Biochemist: The target is a bacterial inorganic diphosphatase, an enzyme that hydrolyses pyrophosphate. The site spans an arginine-rich helix and neighbouring loops and strands.

Target: MAAKTSAAKHPIARLQARDPDTGDLNVVIDTPQGSRNKFTWDEEHQVFKLAGILPVGAVFPYDFGYVPCTVGGDGDPLDVLVLMDEPAFAGCLVPSRLIGVIEAEQTEEGETRRNDRLIAVAVKSHRHRDVRTLDDLRPHTIEEIEHFFVSYNEAKGKEFEPLGRHGPKRAARLVEKGRRSFANERE

Starting minibinder: DDDDDDNNEEYIEIYELWRAVMKKLKKEGDEKLLAKLEQLWFDYVTAGEYEKLASFLESVLSR

In silico complex, binder last:
């Protein structure tokens, strides 16, 4: 008897990395700005699941999510922080455009892997409509993001090491590389 | 890779043009040219094939 579990997928699991009509980057938000709760997609149950809770006083500084159908250096979809006018919610699809990337490594129990953070703006944002690169952001914004991830990882017994900050061209290349890696795993 | 940060202004201009042409071709229903555009975008982003992409975009806008 054939298993029924492979016959249907939640619509979120069918999303592509880019909107085929507009070219916008698809970002699925899993953890909204201001959240102490960290959520992740639960493939078995096809819902977002509470994966952890940040220490008192710590929250995600921006909407955090991933690009569907990509594979990054840690084997998971590429992570994105999205500049929004208001916080989204877990499972929200946000059409976005890249403005840069924080390239980084994460070390856990002596094992080091790439753990980059793409930076994007929601296409529909009014507040951020003129932001094109990381240099267009308020001073210290990227430094604050880096400090957040260093602290976030330290609380979990991990090291987060920023390697450098780059513009939207490098960010786009990382996305296409991640799309290629995803496709190769399906071959 | 080494020159990515040197060319962000050019990238931004090409990205906006690419989006405009994509919308034009979607409105026209031209699936063949859309597929070609998507491949040229991939080639540009990964290998820097700017001249091929630029020539294609200009030809679509001029018709």
């Amino acid at each position: 008897m054939a298993a029924k579990t492979s016959a249907a997928k939640h619509p979120i699991a069918r999303l592509q990395a880019r909107d085929p009509d507009t070219g916008d980057l698809n970002v699925v938000i899993d953890t909204p700005q201001g959240s102490r709760n960290k959520f992740t997609w639960d493939e078995e149950h096809q819902v977002f699941k509470l994966a952890g809770i940040l220490p008192v006083g710590a929250v995600f500084p921006y909407d955090f999510g991933y690009v569907p159908c990509t594979v990054g250096g840690d084997g998971d979809p590429l992570d994105v922080l999205v500049l929004m006018d208001e916080p989204a919610f877990a499972g929200c699809l946000v059409p976005s455009r890249l403005i840069g990337v924080i390239e980084a490594e994460q070390t856990e129990e002596g094992e080091t892997r790439r753990n980059d953070r793409l930076i994007a703006v929601a296409v529909k944002s009014h507040r951020h409509r003129d932001v094109r690169t990381l240099d267009d952001l308020r001073p210290h914004t990227i430094e604050e993001i880096e400090h957040f991830f260093v602290s976030y990882n330290e609380a979990k017994g991990k090291e987060f090491e920023p390697l450098g900050r780059h513009g939207p061209k490098r960010a786009a290349r990382l996305v296409e590389k991640g799309r290629r890696s995803f496709a190769n795993e399906r071959e | 890779d080494d020159d990515d940060d040197d060319n962000n202004e050019e990238y931004i201009e090409i990205y906006e043009l690419w989006r405009a042409v994509m919308k034009k071709l979607k409105k026209e229903g031209d699936e063949k040219l859309l597929a070609k555009l998507e491949q040229l975008w991939f080639d540009y982003v990964t290998a820097g094939e700017y001249e091929k992409l630029a020539s294609f975009l200009e030809s679509v806008l001029s018709r």

Structural biologist: All structures and binding outcomes here are computed estimates, with nothing measured. This 63-residue binder is our baseline until a candidate improves on it.

Biochemist: What happens with D1P and W18H together?

Structural biologist: The pair is predicted to be neutral, so the baseline stays. Binder Asp1 only grazes the target, and proline makes no lasting contact. Binder Trp18 rests against target Arg18 and Gly23, whereas histidine just brushes Gly23. New polar contacts elsewhere may compensate.

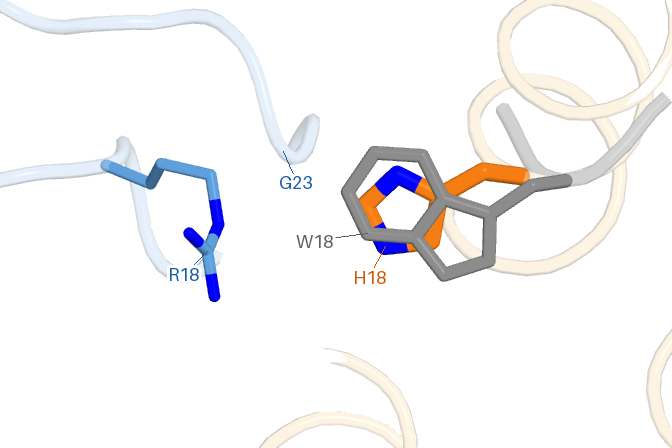
W18H, with the old side chain gray, the new one orange, and target Arg18 and Gly23 blue. Each close-up shows one of several predicted models, with close polar atoms joined by dashes; some don't hold up in repeat predictions, and the text doesn't count them.

Biochemist: And N8K with K26Q?

Structural biologist: They are predicted to weaken binding greatly. Binder Asn8 originally hydrogen-bonds to the target's Lys169 backbone, and binder Lys26 forms a salt bridge with target Asp21. This candidate has no reliable pose, and neither edit can be blamed alone.

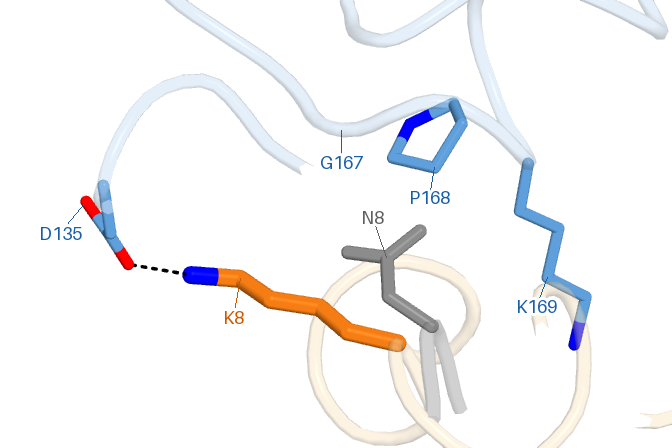
N8K near target Gly167, Pro168 and Lys169.

Biochemist: What about I12L?

Structural biologist: It is predicted to be deleterious. Binder Ile12, in the first helix, lies against target Arg132 and Pro168; leucine keeps only Arg132. Its different branching may fit less well.

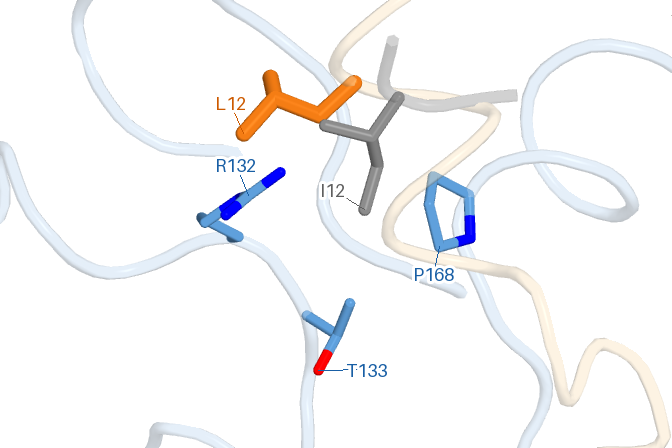
I12L with target Arg132, Thr133 and Pro168.

Biochemist: How does D4L fare?

Structural biologist: Weaker binding is predicted. Asp4, in the binder's opening loop, forms salt bridges with target Arg170 and Arg173. Leucine still touches target Lys169 but cannot pair with those charges, which probably explains the cost.

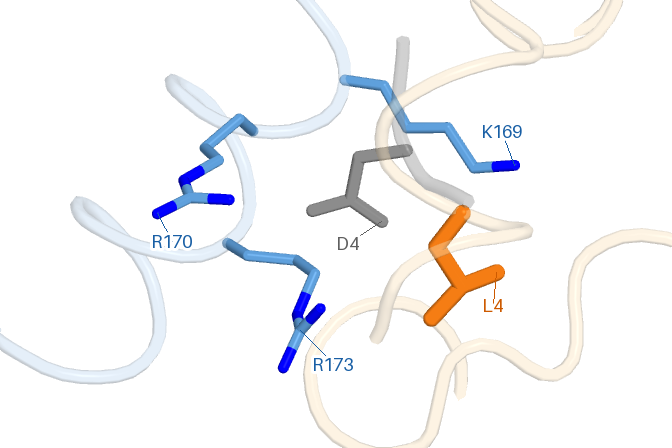
D4L beside target Lys169, Arg170 and Arg173.

Biochemist: Suppose R19L comes with W41N?

Structural biologist: That is predicted to be strongly deleterious, with no dependable pose. Leucine cannot reproduce binder Arg19's salt bridge to target Asp24, while binder Trp41 originally only skims target Arg18 and Glu176. Their effects cannot be separated.

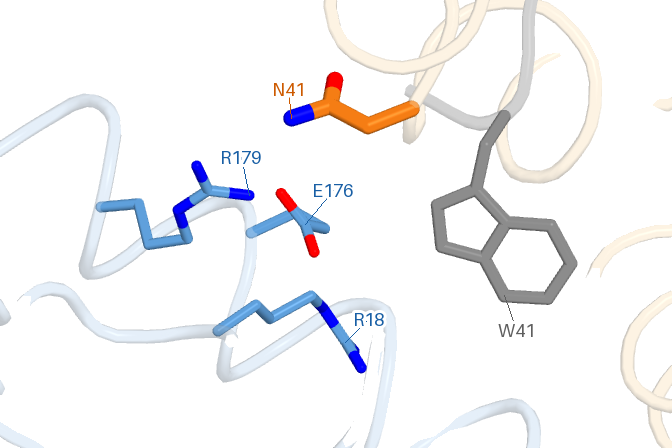
W41N laid onto the earlier pose, with target Arg18, Glu176 and Arg179.

Biochemist: What does Y11L do?

Structural biologist: It is predicted to weaken binding sharply. Binder Tyr11 covers target Pro168, Lys169 and Ala172. Leucine misses Ala172, the pose shifts, and binder Asn8 loses its hydrogen bond. The broad ring may help seat the first helix.

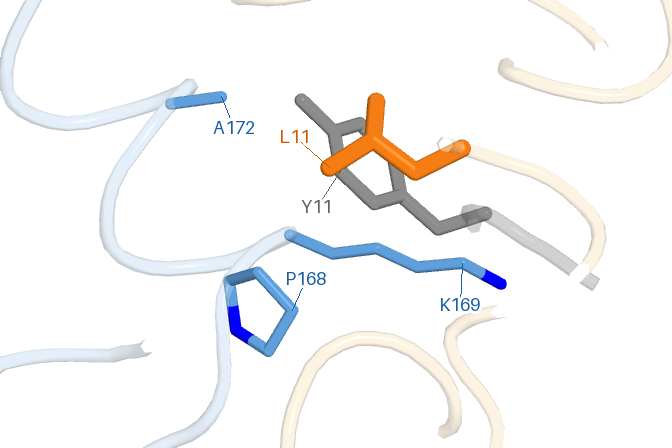
Y11L with target Pro168, Lys169 and Ala172.

Biochemist: And I12M?

Structural biologist: This edit is predicted to be highly deleterious. Methionine keeps target Arg132 but loses Pro168, and binder Asn8's hydrogen bond disappears. A flexible side chain may brace this region less well than isoleucine.

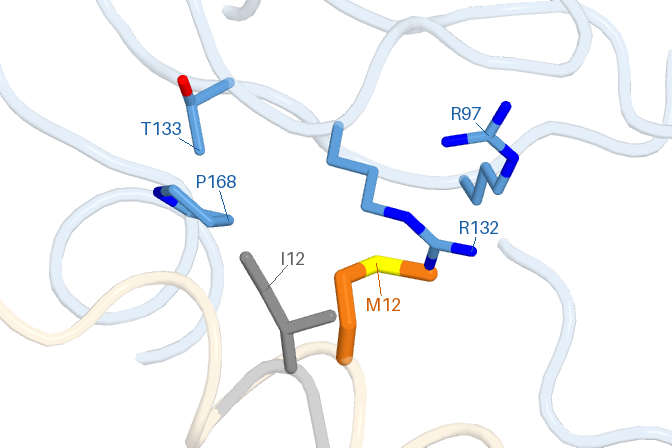
I12M among target Arg97, Arg132, Thr133 and Pro168.

Biochemist: What follows from R19G?

Structural biologist: Binding is predicted to weaken. The salt bridge to target Asp24 goes, and glycine scarcely reaches target Asp21 and Thr22. Contacts gained elsewhere apparently fall short, and glycine may also loosen the helix.

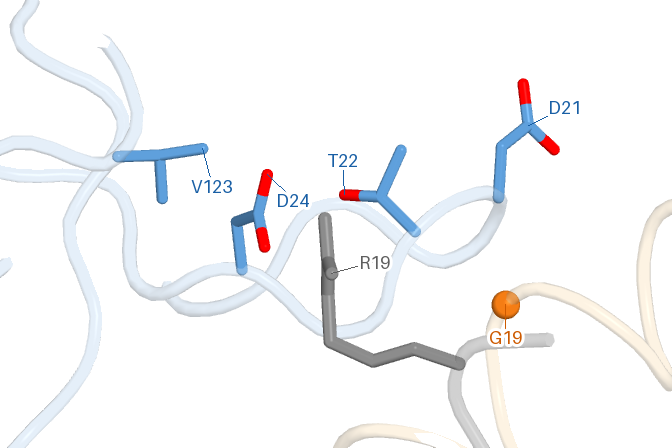
R19G near target Asp21, Thr22 and Asp24.

Biochemist: How about V45D, in the second helix?

Structural biologist: It is predicted to weaken binding severely. Binder Val45 nestles against target Ala172, Arg173 and Glu176; with aspartate, no trustworthy pose emerges. Burying a carboxylate beside that glutamate is plausibly costly.

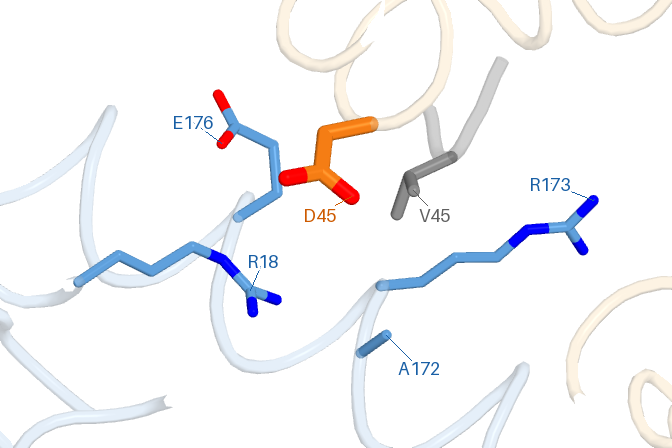
V45D with target Ala172, Arg173 and Glu176.

Biochemist: And D1F?

Structural biologist: A deleterious effect is predicted. Binder Asp1 only brushes target Arg170 and Arg173, and phenylalanine finds no stable partner. Neither does proline in the neutral pair, so contacts do not explain this.

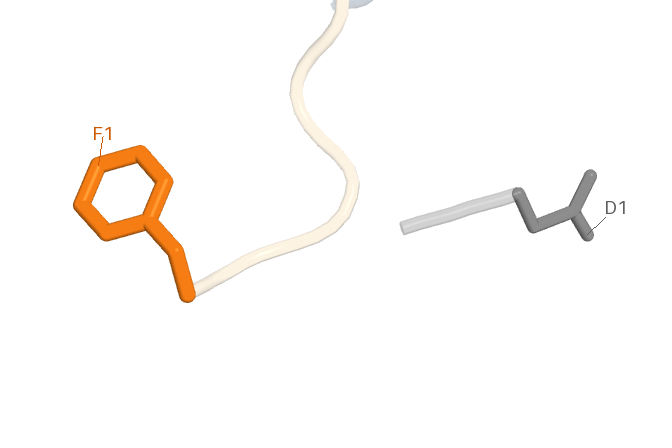
D1F, with the old binder laid onto the new pose and no target residue close enough to draw.

Biochemist: What comes of D5R?

Structural biologist: It is predicted to weaken binding. Binder Asp5 hydrogen-bonds to target His166 and the Gly167 backbone, while arginine holds no contact. Nearby positive charges on the target may repel it.

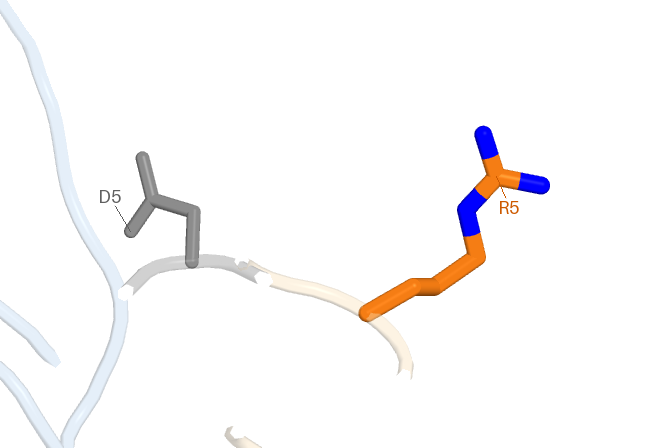
D5R, with the old binder laid onto the new pose and no target residue within drawing range.

Biochemist: Take D5S with Y15R.

Structural biologist: Together they are predicted to be strongly deleterious. Binder Ser5 loses the aspartate's hydrogen bonds. Binder Tyr15 leans on target Arg97; arginine there gains a salt bridge to target Asp24 but puts like charge beside Arg97. The pose shifts, and either edit could contribute.

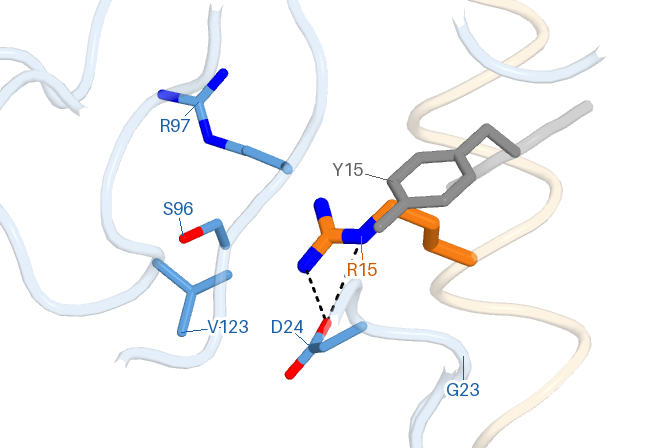
Y15R near target Asp24, Ser96 and Arg97.

Biochemist: What is expected of M22Y?

Structural biologist: It is predicted to be deleterious. Binder Met22 touches target Thr22 and Gly23. Tyrosine keeps both, adding target Asp21 and a hydrogen bond to the Pro20 backbone, while binder Ile12 leaves target Pro168. These contacts offer no clear explanation.

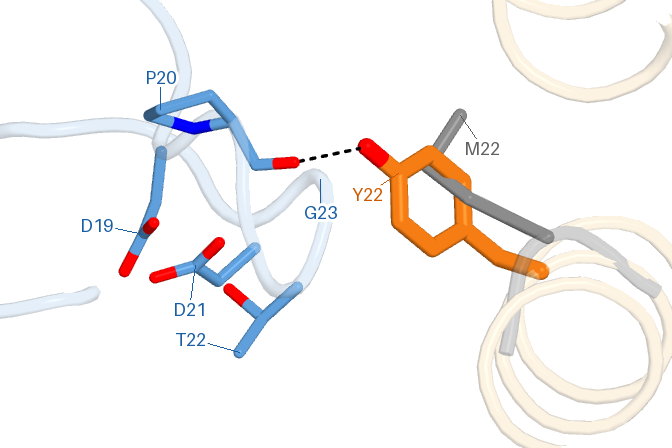
M22Y with target Pro20, Asp21, Thr22 and Gly23.

Biochemist: And N8W?

Structural biologist: Much weaker binding is predicted. Binder Asn8 fits against target Gly167 and Pro168 while bonding to the Lys169 backbone. Tryptophan yields no convincing pose, probably being too bulky for that spot.

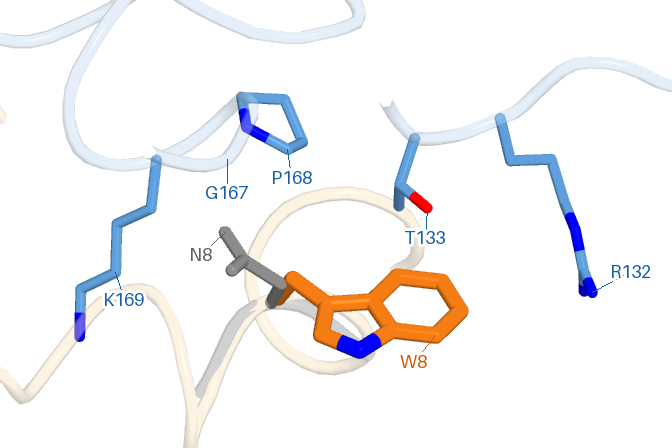
N8W beside target Gly167, Pro168 and Lys169.

Biochemist: How does M22I fare?

Structural biologist: It is predicted to strengthen binding and becomes the baseline. Packing moves from target Thr22 and Gly23 to Asp21 and Thr22. Compact isoleucine may suit this loop better than methionine or tyrosine. Binder Ile12 loses target Pro168 here too, so that loss alone cannot explain earlier setbacks.

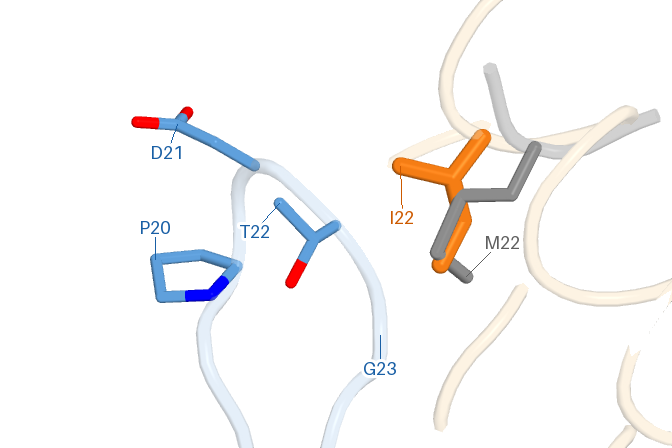
M22I with target Asp21, Thr22 and Gly23.

Biochemist: What about adding T46I?

Structural biologist: That is predicted to be beneficial, and it is carried forward. Binder Thr46 hardly meets target Arg173 and Glu176. Isoleucine sits against target Glu176 and Arg180, probably using their aliphatic stems, and its backbone hydrogen-bonds to Arg173. Binder Phe42 also reaches target Arg179.

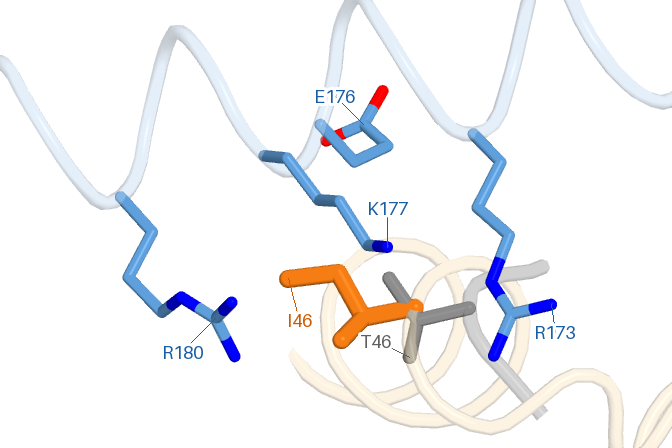
T46I among target Arg173, Glu176, Lys177 and Arg180.

Biochemist: And N8D with E16D?

Structural biologist: The pair is predicted to strengthen binding, and both join the baseline. Binder Asp8 keeps asparagine's contacts, and its charge may suit the start of the target helix. Binder Asp16 forms a salt bridge with target Arg132, where Glu16 has no steady partner. Binder Asp5 trades target His166 for Arg170. Neither edit can take sole credit.

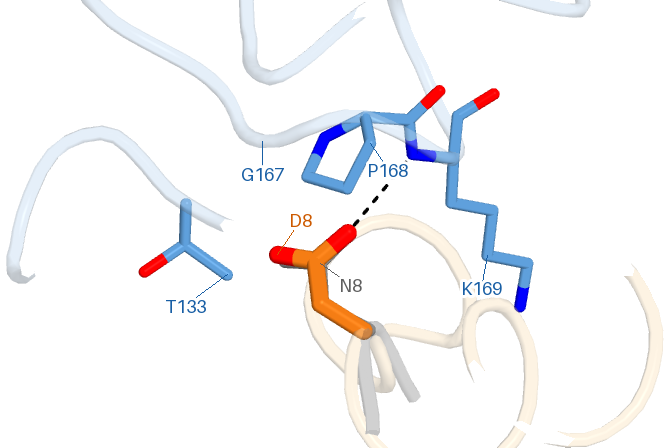
N8D near target Gly167, Pro168 and Lys169.

Biochemist: Which design comes out best overall?

Structural biologist: The one carrying N8D, E16D, M22I and T46I, predicted to bind far better than the start: DDDDDDNDEEYIEIYDLWRAVIKKLKKEGDEKLLAKLEQLWFDYVIAGEYEKLASFLESVLSR

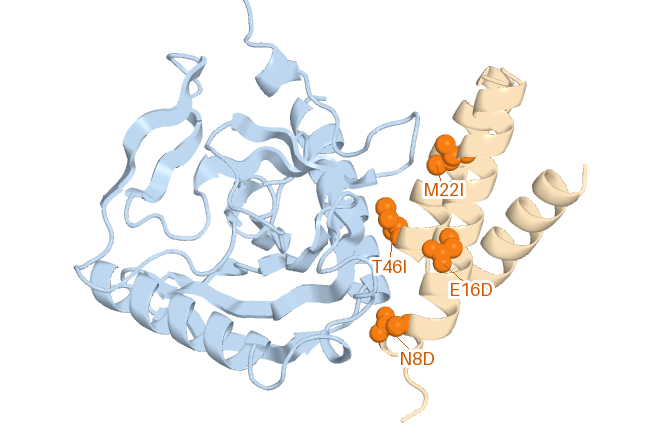
The final complex, with the target pale blue, the binder pale orange and the changed side chains as orange spheres.

Biochemist: So what does this target want from a binder?

Structural biologist: The predictions favor close packing bordered by complementary charges. Around target Pro168, they favor a small hydrogen-bond acceptor at binder position 8, tyrosine at 11 and isoleucine at 12. Branched hydrophobic side chains suit position 22 against the target loop, and 45 and 46 against its helix. In the final model, binder Asp5 and Asp16 pair with target arginines, while binder Arg19 and Lys26 pair with target aspartates.

They also favor keeping the aspartates at binder positions 4 and 5, and avoiding bulk at 8, leucine at 11, leucine or methionine at 12, glycine at 19, tyrosine at 22 and negative charge at 45.